# Minibinder mutations against a blue copper domain protein

The target was the blue (type 1) copper domain-containing protein of Ahniella affigens, possibly a single domain of it.

Target sequence: MTPQMPCFARFRLRLPLVAVTLLTISNWASAGFDPCAGGSGPVFTVTNQGAGSYVVNGVLDPTLTLVRGCTYPFNITANGHPFVIKTIREAGSDNAYDNGIVGNRTEIGTMTWTVQASTPNVLYYVCEIHTAMSAPINFIDAPPEPPLFASDFE

Starting binder sequence: QATITADSDGNIFVVTPDGERWVARFEREPGEPVQLPAIWVDDEGRVWLLVARRDRWLRARRV

All structures and binding changes described here were predicted by computation, and none was observed experimentally.

## 1. p.Asp18Glu

The bottom line on p.Asp18Glu was essentially unaffected predicted binding. Binder Asp18 lay in a loop with no steady target contact, and glutamate, which keeps the charge on a longer side chain, made none either. The starting design remained the parent, the best design so far and the basis for the next step.

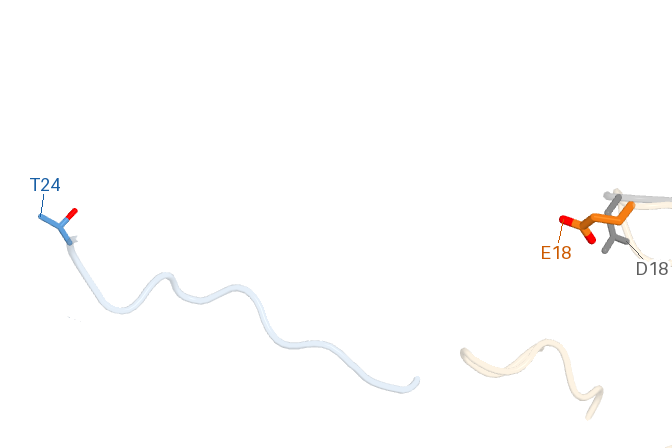
Binder p.Asp18Glu near target Thr24, with the old side chain in gray, the new one in orange and target residues in blue. Throughout, dashed lines are the polar contacts of just the one model drawn; the discussion ignores those that don't recur across predictions.

## 2. p.Asp18Ser

The mutation p.Asp18Ser made predicted binding no different. The small, neutral serine also formed no lasting contact, suggesting that the charge at this binder position mattered little. The parent was kept.

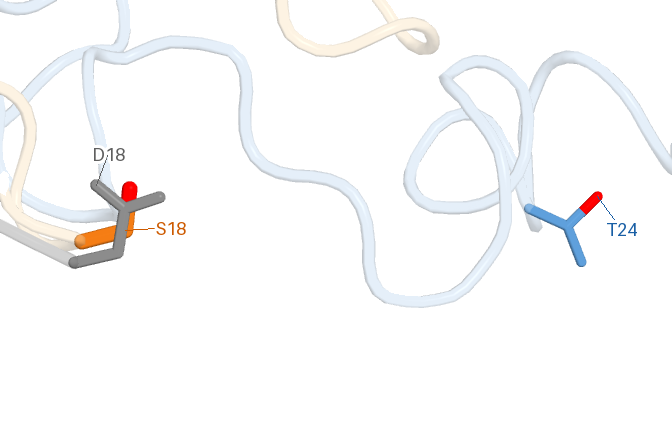
Binder p.Asp18Ser near target Thr24.

## 3. p.Ile4Leu

When p.Ile4Leu was introduced, the predicted verdict was severe impairment. Ile4, in the binder's first strand, had packed against target Pro42 and formed a backbone hydrogen bond to target Asn57. Leu4 only grazed Asn57, the binder shifted, and its Trp40 lost contact with target Pro143.

The two side chains are equally large and similarly hydrophobic, so shape was the likely cause: isoleucine branches next to the backbone and favors an extended strand. The mutation was discarded.

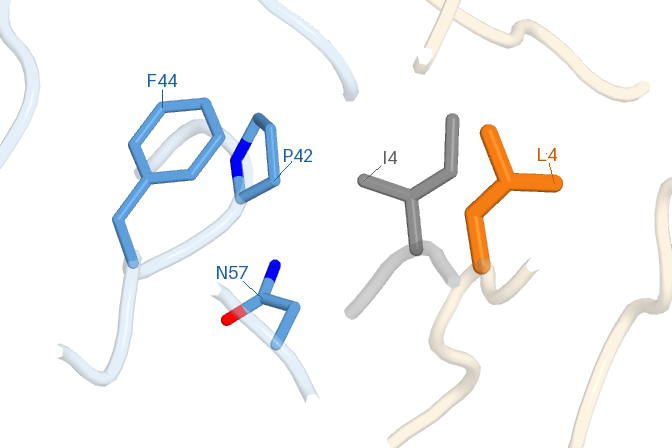
Binder p.Ile4Leu with target Pro42, Phe44 and Asn57.

## 4. p.Leu36Ile/p.Asp42Lys/p.Leu50Phe

For p.Leu36Ile/p.Asp42Lys/p.Leu50Phe, the result was much poorer predicted binding. In the parent, binder loop residue Leu36 packed against target Pro62 and Leu64, and its backbone paired with target Thr63 and Thr65. On the binder's strands, Asp42 rested on target Phe33 and Leu50 on target Ile140.

The variant could not be placed reliably, so the effects of new branching, a reversed charge and an added ring could not be separated. The parent stood.

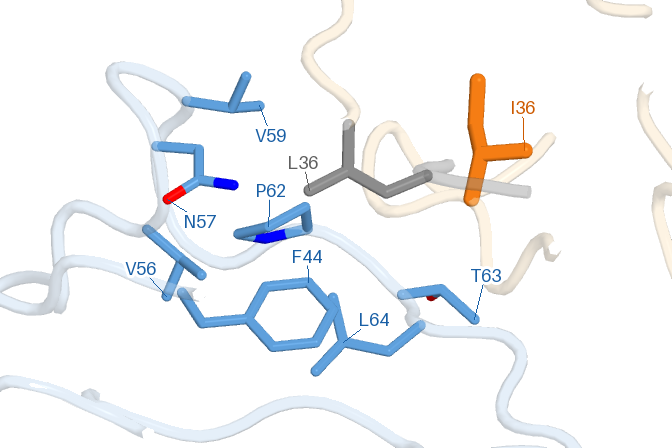
Binder p.Leu36Ile, overlaid on the parent's pose, with target Val56, Pro62, Thr63 and Leu64.

## 5. p.Ile4Trp/p.Leu36Phe/p.Arg61Gln

The combination p.Ile4Trp/p.Leu36Phe/p.Arg61Gln made predicted binding far weaker. No dependable pose emerged. Binder Arg61 had been a loop residue without steady contact, whereas Ile4 and Leu36 each combined packing with backbone hydrogen bonds. Bulky rings at those positions may have kept the two backbones apart, although neither was tested alone. The set was dropped.

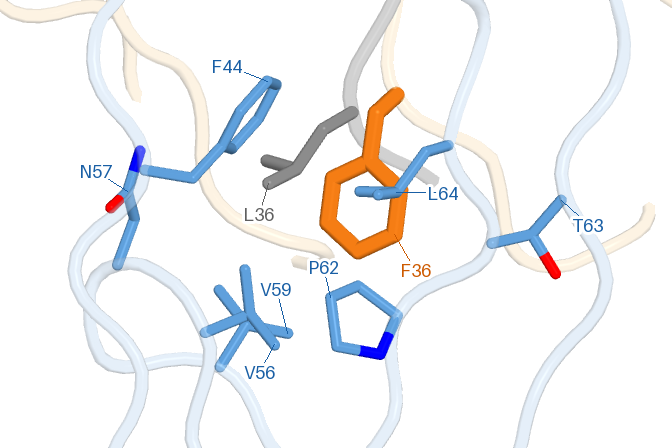
Binder p.Leu36Phe, overlaid on the parent's pose, with target Val56, Pro62, Thr63 and Leu64.

## 6. p.Trp40Phe/p.Leu50Tyr/p.Arg59Pro

With p.Trp40Phe/p.Leu50Tyr/p.Arg59Pro, the predicted verdict was no appreciable change. Trp40, in binder strand 4, had covered target Asp34, Pro35 and Pro143. The smaller Phe40 kept Pro35 and otherwise lay against target Phe33 and Pro146. Binder Tyr50 packed on target Ile140 as leucine had, while Pro59 gave up the arginine's faint contact with target Asp152.

Both aromatic replacements appeared to fit, but gains and losses could have cancelled. None was carried forward.

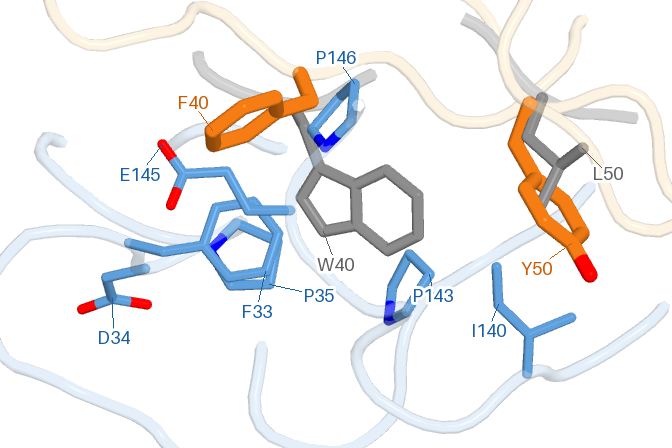
Binder p.Trp40Phe/p.Leu50Tyr with target Phe33, Asp34, Pro35, Ile140, Pro143 and Pro146.

## 7. p.Ala38Arg/p.Asp43Ile/p.Arg53Glu

The outcome of p.Ala38Arg/p.Asp43Ile/p.Arg53Glu was much poorer predicted binding. Ala38, in binder strand 4, had sat against target Thr65. In the binder's loops, Asp43 had no steady contact and Arg53 only brushed target Val122 and Asn138.

The variant's placement was uncertain. A long, charged arginine in the space of a methyl group was a plausible cause, but the other mutations could have contributed. The parent was retained.

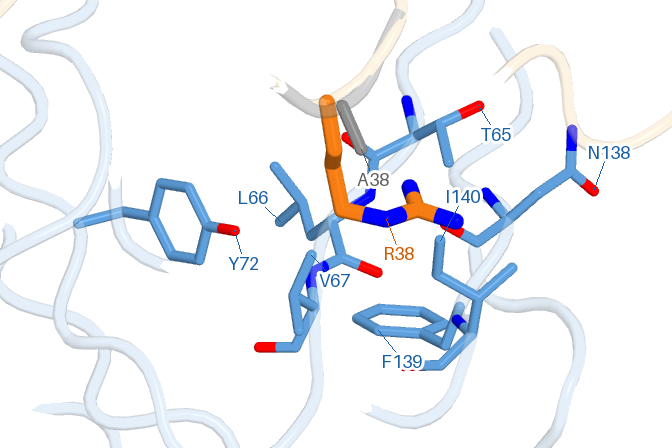
Binder p.Ala38Arg, overlaid on the parent's pose, with target Thr65, Leu66, Val67 and Ile140.

## 8. p.Ala2Ser/p.Leu36Ile/p.Trp40Phe

Together, p.Ala2Ser/p.Leu36Ile/p.Trp40Phe made predicted binding stronger. Binder Ile36 preserved the leucine's packing and backbone pairing and also reached target Val56. Binder Phe40 kept target Pro35 and Pro143 and exchanged Asp34 for the hydrophobic Phe33, Val67 and Ile140. Ser2, in the binder's N-terminal loop, lost the alanine's backbone hydrogen bond to target Val43, but binder Ala6 gained one with target Asn57.

Broader hydrophobic packing may explain the gain, though no single mutation could be credited. This variant became the parent.

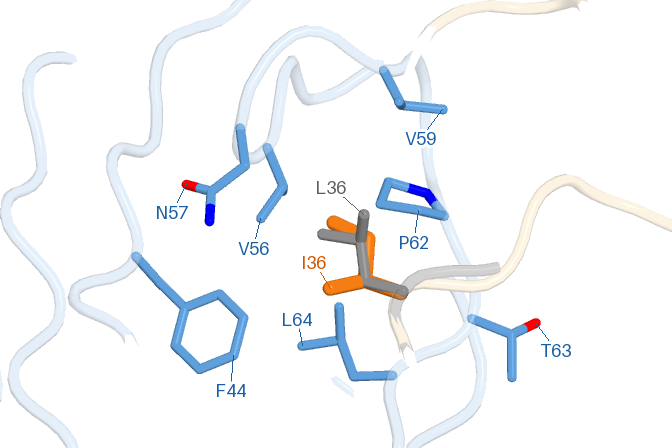
Binder p.Leu36Ile with target Val56, Pro62, Thr63 and Leu64.

## 9. p.Ile39Ala/p.Phe40Leu/p.Arg46Phe

When p.Ile39Ala/p.Phe40Leu/p.Arg46Phe was introduced, the predicted verdict was severe impairment. In binder strand 4, Ala39 lost the isoleucine's packing on target Pro42, and Leu40 kept only Pro35 and Pro143 of the target patch that the ring had covered. Phe46, in binder strand 5, lacked the arginine's marginal contact with target Phe149. The pose moved, and the bond between binder Ala6 and target Asn57 disappeared.

Shrinking two neighboring side chains probably left the interface underpacked. The set was rejected.

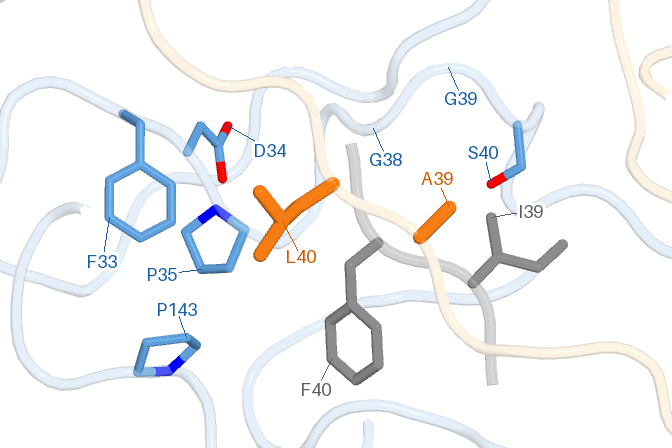
Binder p.Phe40Leu/p.Ile39Ala with target Phe33, Asp34, Pro35 and Pro143.

## 10. p.Arg28Lys/p.Ile39Met/p.Asp43Glu

The bottom line on p.Arg28Lys/p.Ile39Met/p.Asp43Glu was improved predicted binding. Binder loop position 28 made no steady contact before or after. Binder Met39 kept target Pro42 and added Ala37. In this parent, binder Asp43 had packed on target Gly32 and hydrogen-bonded to it through the backbone; Glu43 lost that bond but extended its packing to target Phe33.

As the pose shifted, binder Ser2 settled on target Pro42 and binder Thr5 bonded to the target Asn57 backbone. Binder Ala6 and Ala52 lost their bonds to target Asn57 and Thr65, respectively. The longer side chains at 39 and 43 may have fitted the target's loops better, but neither was isolated. All three mutations were carried forward.

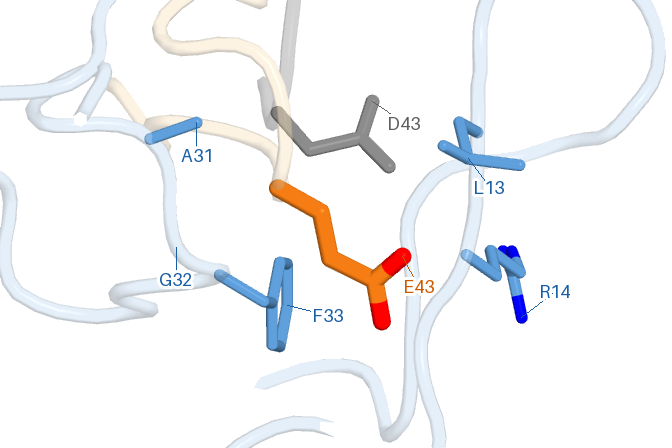
Binder p.Asp43Glu with target Ala31, Gly32 and Phe33.

## 11. p.Asp42Ser

The mutation p.Asp42Ser made predicted binding weaker. Asp42, at the end of binder strand 4, had packed against target Pro146 in this parent. The shorter serine lost that contact and only skimmed target Gly32 and Phe33, and a restored hydrogen bond between binder Ala52 and target Thr65 did not compensate. Either the size or the charge of aspartate may have mattered, and it was kept.

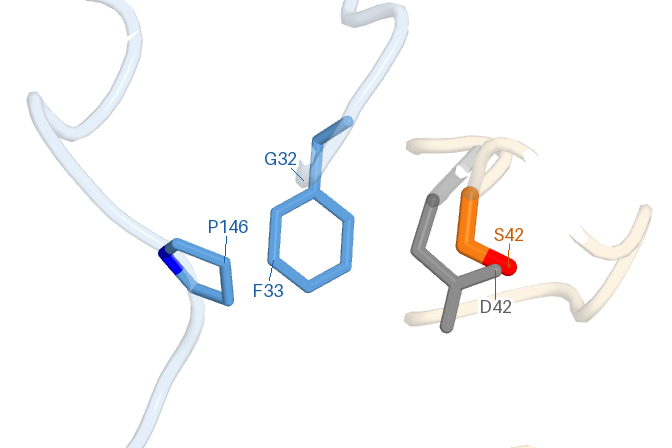
Binder p.Asp42Ser with target Gly32, Phe33 and Pro146.

## 12. p.Asp18Ile/p.Glu20Ala/p.Glu27Asp

With p.Asp18Ile/p.Glu20Ala/p.Glu27Asp, the predicted verdict was severe impairment. No reliable complex was obtained, which the parent's contacts did not explain: binder Asp18 and Glu20, the latter in strand 3, made no steady contact, and loop residue Glu27 only grazed target Glu154. An effect on the binder's own fold was possible. The parent was unchanged.

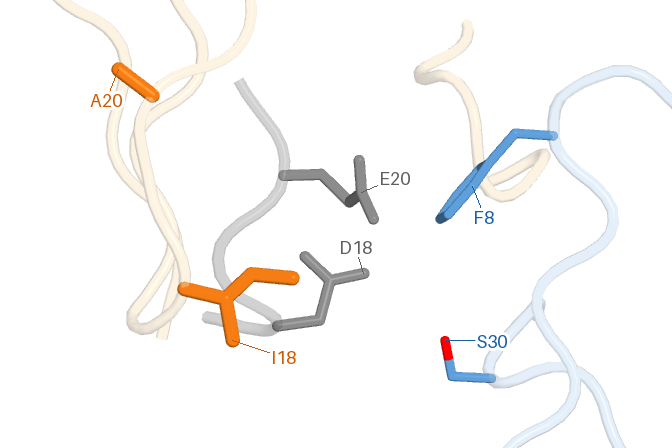
Binder p.Glu20Ala/p.Asp18Ile, overlaid on the parent's pose, with target Phe8 and Ser30.

## 13. p.Ser2Thr/p.Glu43His/p.Glu44Asp

For p.Ser2Thr/p.Glu43His/p.Glu44Asp, the result was poorer predicted binding. Binder Ser2 had packed on target Pro42 and hydrogen-bonded to the backbones of target Ala37 and Val43, whereas the branched Thr2 made only glancing contacts. Binder His43 lost target Phe33 and scarcely reached Gly32, and loop position 44 remained without steady contact.

In the shifted pose, binder Trp57 gained target Phe33 and Pro146, but binder Thr5 lost its bond to target Asn57 and binder Val41 left target Ala37. These losses apparently outweighed the gains, and the set was discarded.

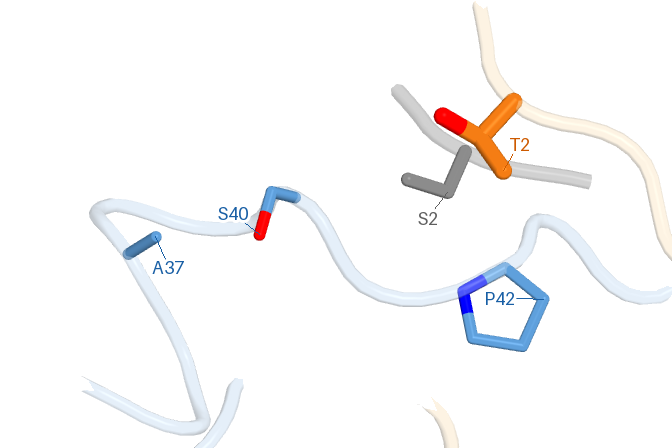
Binder p.Ser2Thr with target Ala37, Ser40 and Pro42.

## 14. p.Val34Ile/p.Glu43Phe/p.Trp57Tyr

The combination p.Val34Ile/p.Glu43Phe/p.Trp57Tyr made predicted binding far weaker. Binder loop residue Val34 had packed on target Val59 and paired with the target Thr63 backbone, and Glu43 had lain against target Gly32 and Phe33. Trp57, in binder strand 6, had covered target Pro143 and Pro147 and paired with the target Ser151 backbone.

The variant had no trustworthy pose. Tyrosine offers prolines less ring surface than tryptophan does, but added bulk at 34 or 43 could equally have been responsible. The parent stood.

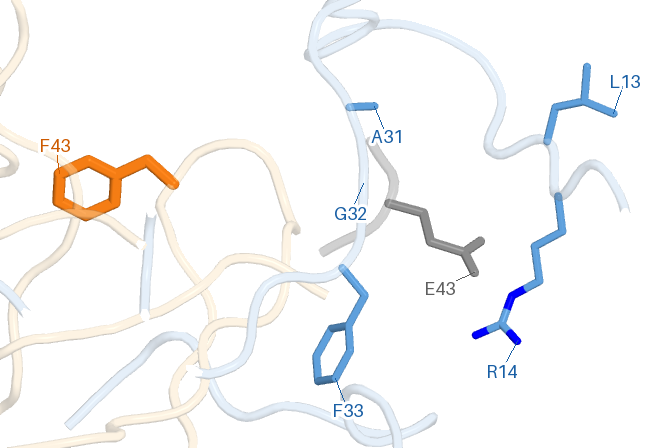
Binder p.Glu43Phe, overlaid on the parent's pose, with target Ala31, Gly32 and Phe33.

## 15. p.Leu50Phe

When p.Leu50Phe was introduced, the predicted verdict was improvement. This position in binder strand 5 packed against target Ile140 both before and after, so the ring probably covered the same hydrophobic partner more fully. The variant became the parent.

Ile36 and Phe50 were now both accepted, which cast suspicion on Lys42 in step 4, although the surrounding sequence differed.

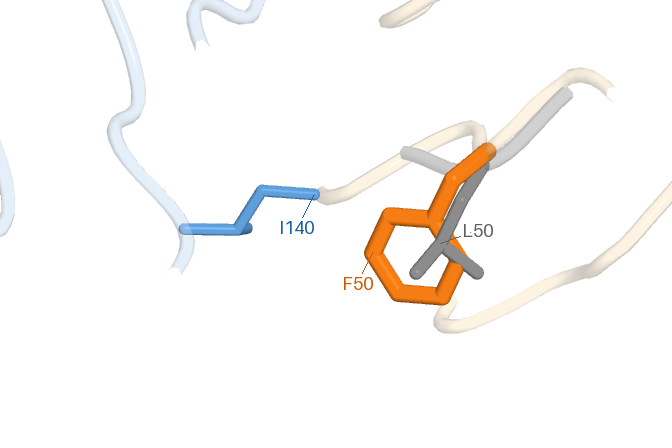
Binder p.Leu50Phe with target Ile140.

## 16. p.Ala38Ser

The outcome of p.Ala38Ser was much poorer predicted binding. Binder Ser38 still packed on target Thr65 and even added a backbone hydrogen bond to it, while binder Leu58 lost contact with target Glu154. These changes did not readily explain so large a drop. A hydroxyl may have been costly to bury here, and a preference for a small nonpolar residue would also fit step 7. Alanine was retained.

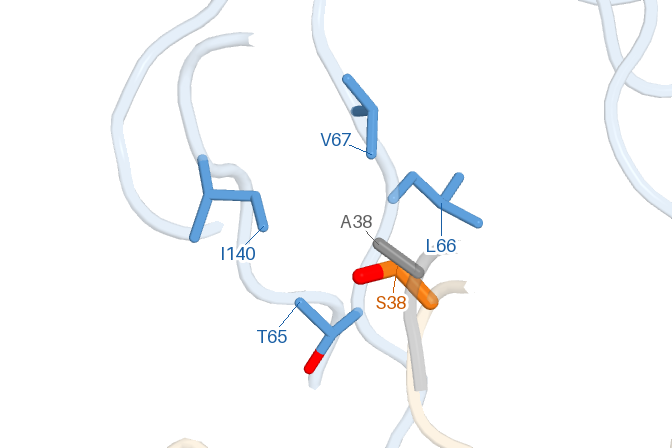
Binder p.Ala38Ser with target Thr65, Leu66, Val67 and Ile140.

## 17. p.Ser2Tyr/p.Ile4Asn/p.Glu43Met

Together, p.Ser2Tyr/p.Ile4Asn/p.Glu43Met made predicted binding far weaker. In the parent, binder Ser2 paired with the target Val43 backbone, Ile4 engaged target Pro42 and Asn57, and Glu43 only brushed target Gly32. The variant could not be positioned with confidence. A polar residue at 4 and a large ring at 2 may have disrupted the N-terminal contacts, but their shares were unresolved. The set was rejected.

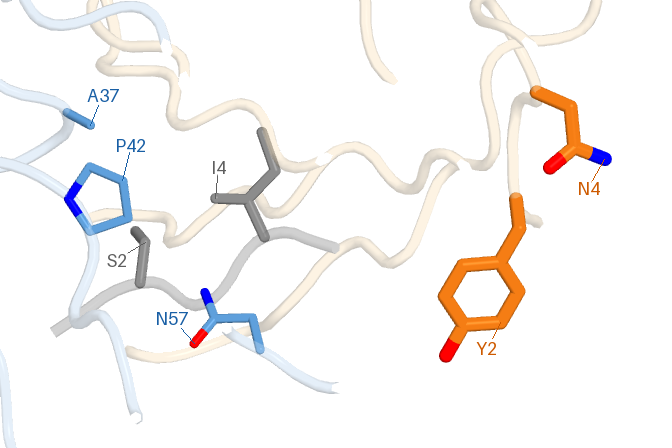
Binder p.Ser2Tyr/p.Ile4Asn, overlaid on the parent's pose, with target Ala37, Pro42 and Asn57.

## Final design and target preferences

The best design came from step 15 and carried p.Ala2Ser/p.Arg28Lys/p.Leu36Ile/p.Ile39Met/p.Trp40Phe/p.Asp43Glu/p.Leu50Phe. Its interface was modelled with confidence, and its predicted binding was far better than that of the starting design.

Final binder sequence: QSTITADSDGNIFVVTPDGERWVARFEKEPGEPVQIPAMFVDEEGRVWLFVARRDRWLRARRV

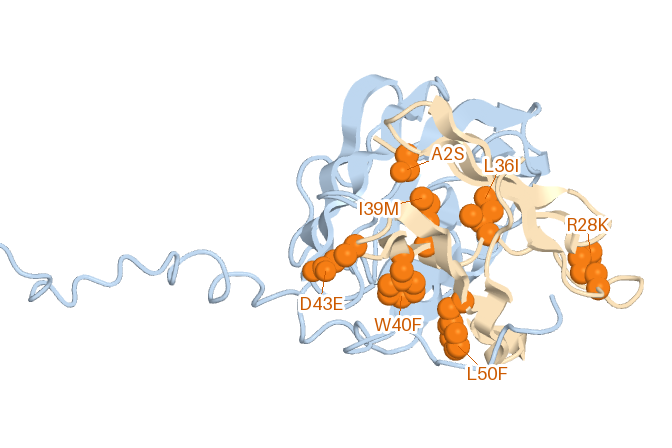
The final complex, with the target in pale blue, the binder in pale orange and side chains that differ from the start as orange spheres.

The predictions favored backbone pairing supported by closely fitted hydrophobic side chains. At the binder's N terminus, that meant a small residue at 2 beside target Val43, isoleucine at 4 against target Pro42, and hydrogen bonds from Ile4 and Thr5 to target Asn57. Along target Val59 to Thr65, it meant branched aliphatic residues at binder 34 and 36 and alanine at 38.

Aromatic side chains suited binder 40, against target Phe33 and Pro35, and binder 50, against target Ile140, where phenylalanine gave the only gain traced to a single mutation. Binder Trp57 on target Pro143 and Pro147, Leu58 on target Glu154 and a salt bridge from Arg59 to target Asp152 completed the interface. Met39 and Glu43 were favored only as part of a group.

The predictions argued most directly against leucine at binder 4 and serine at 38 or 42. Combined mutations gave less certain grounds to avoid large rings at 2, 4 and 36, smaller side chains at 39, 40 and 57, and positive charge at 38 or 42.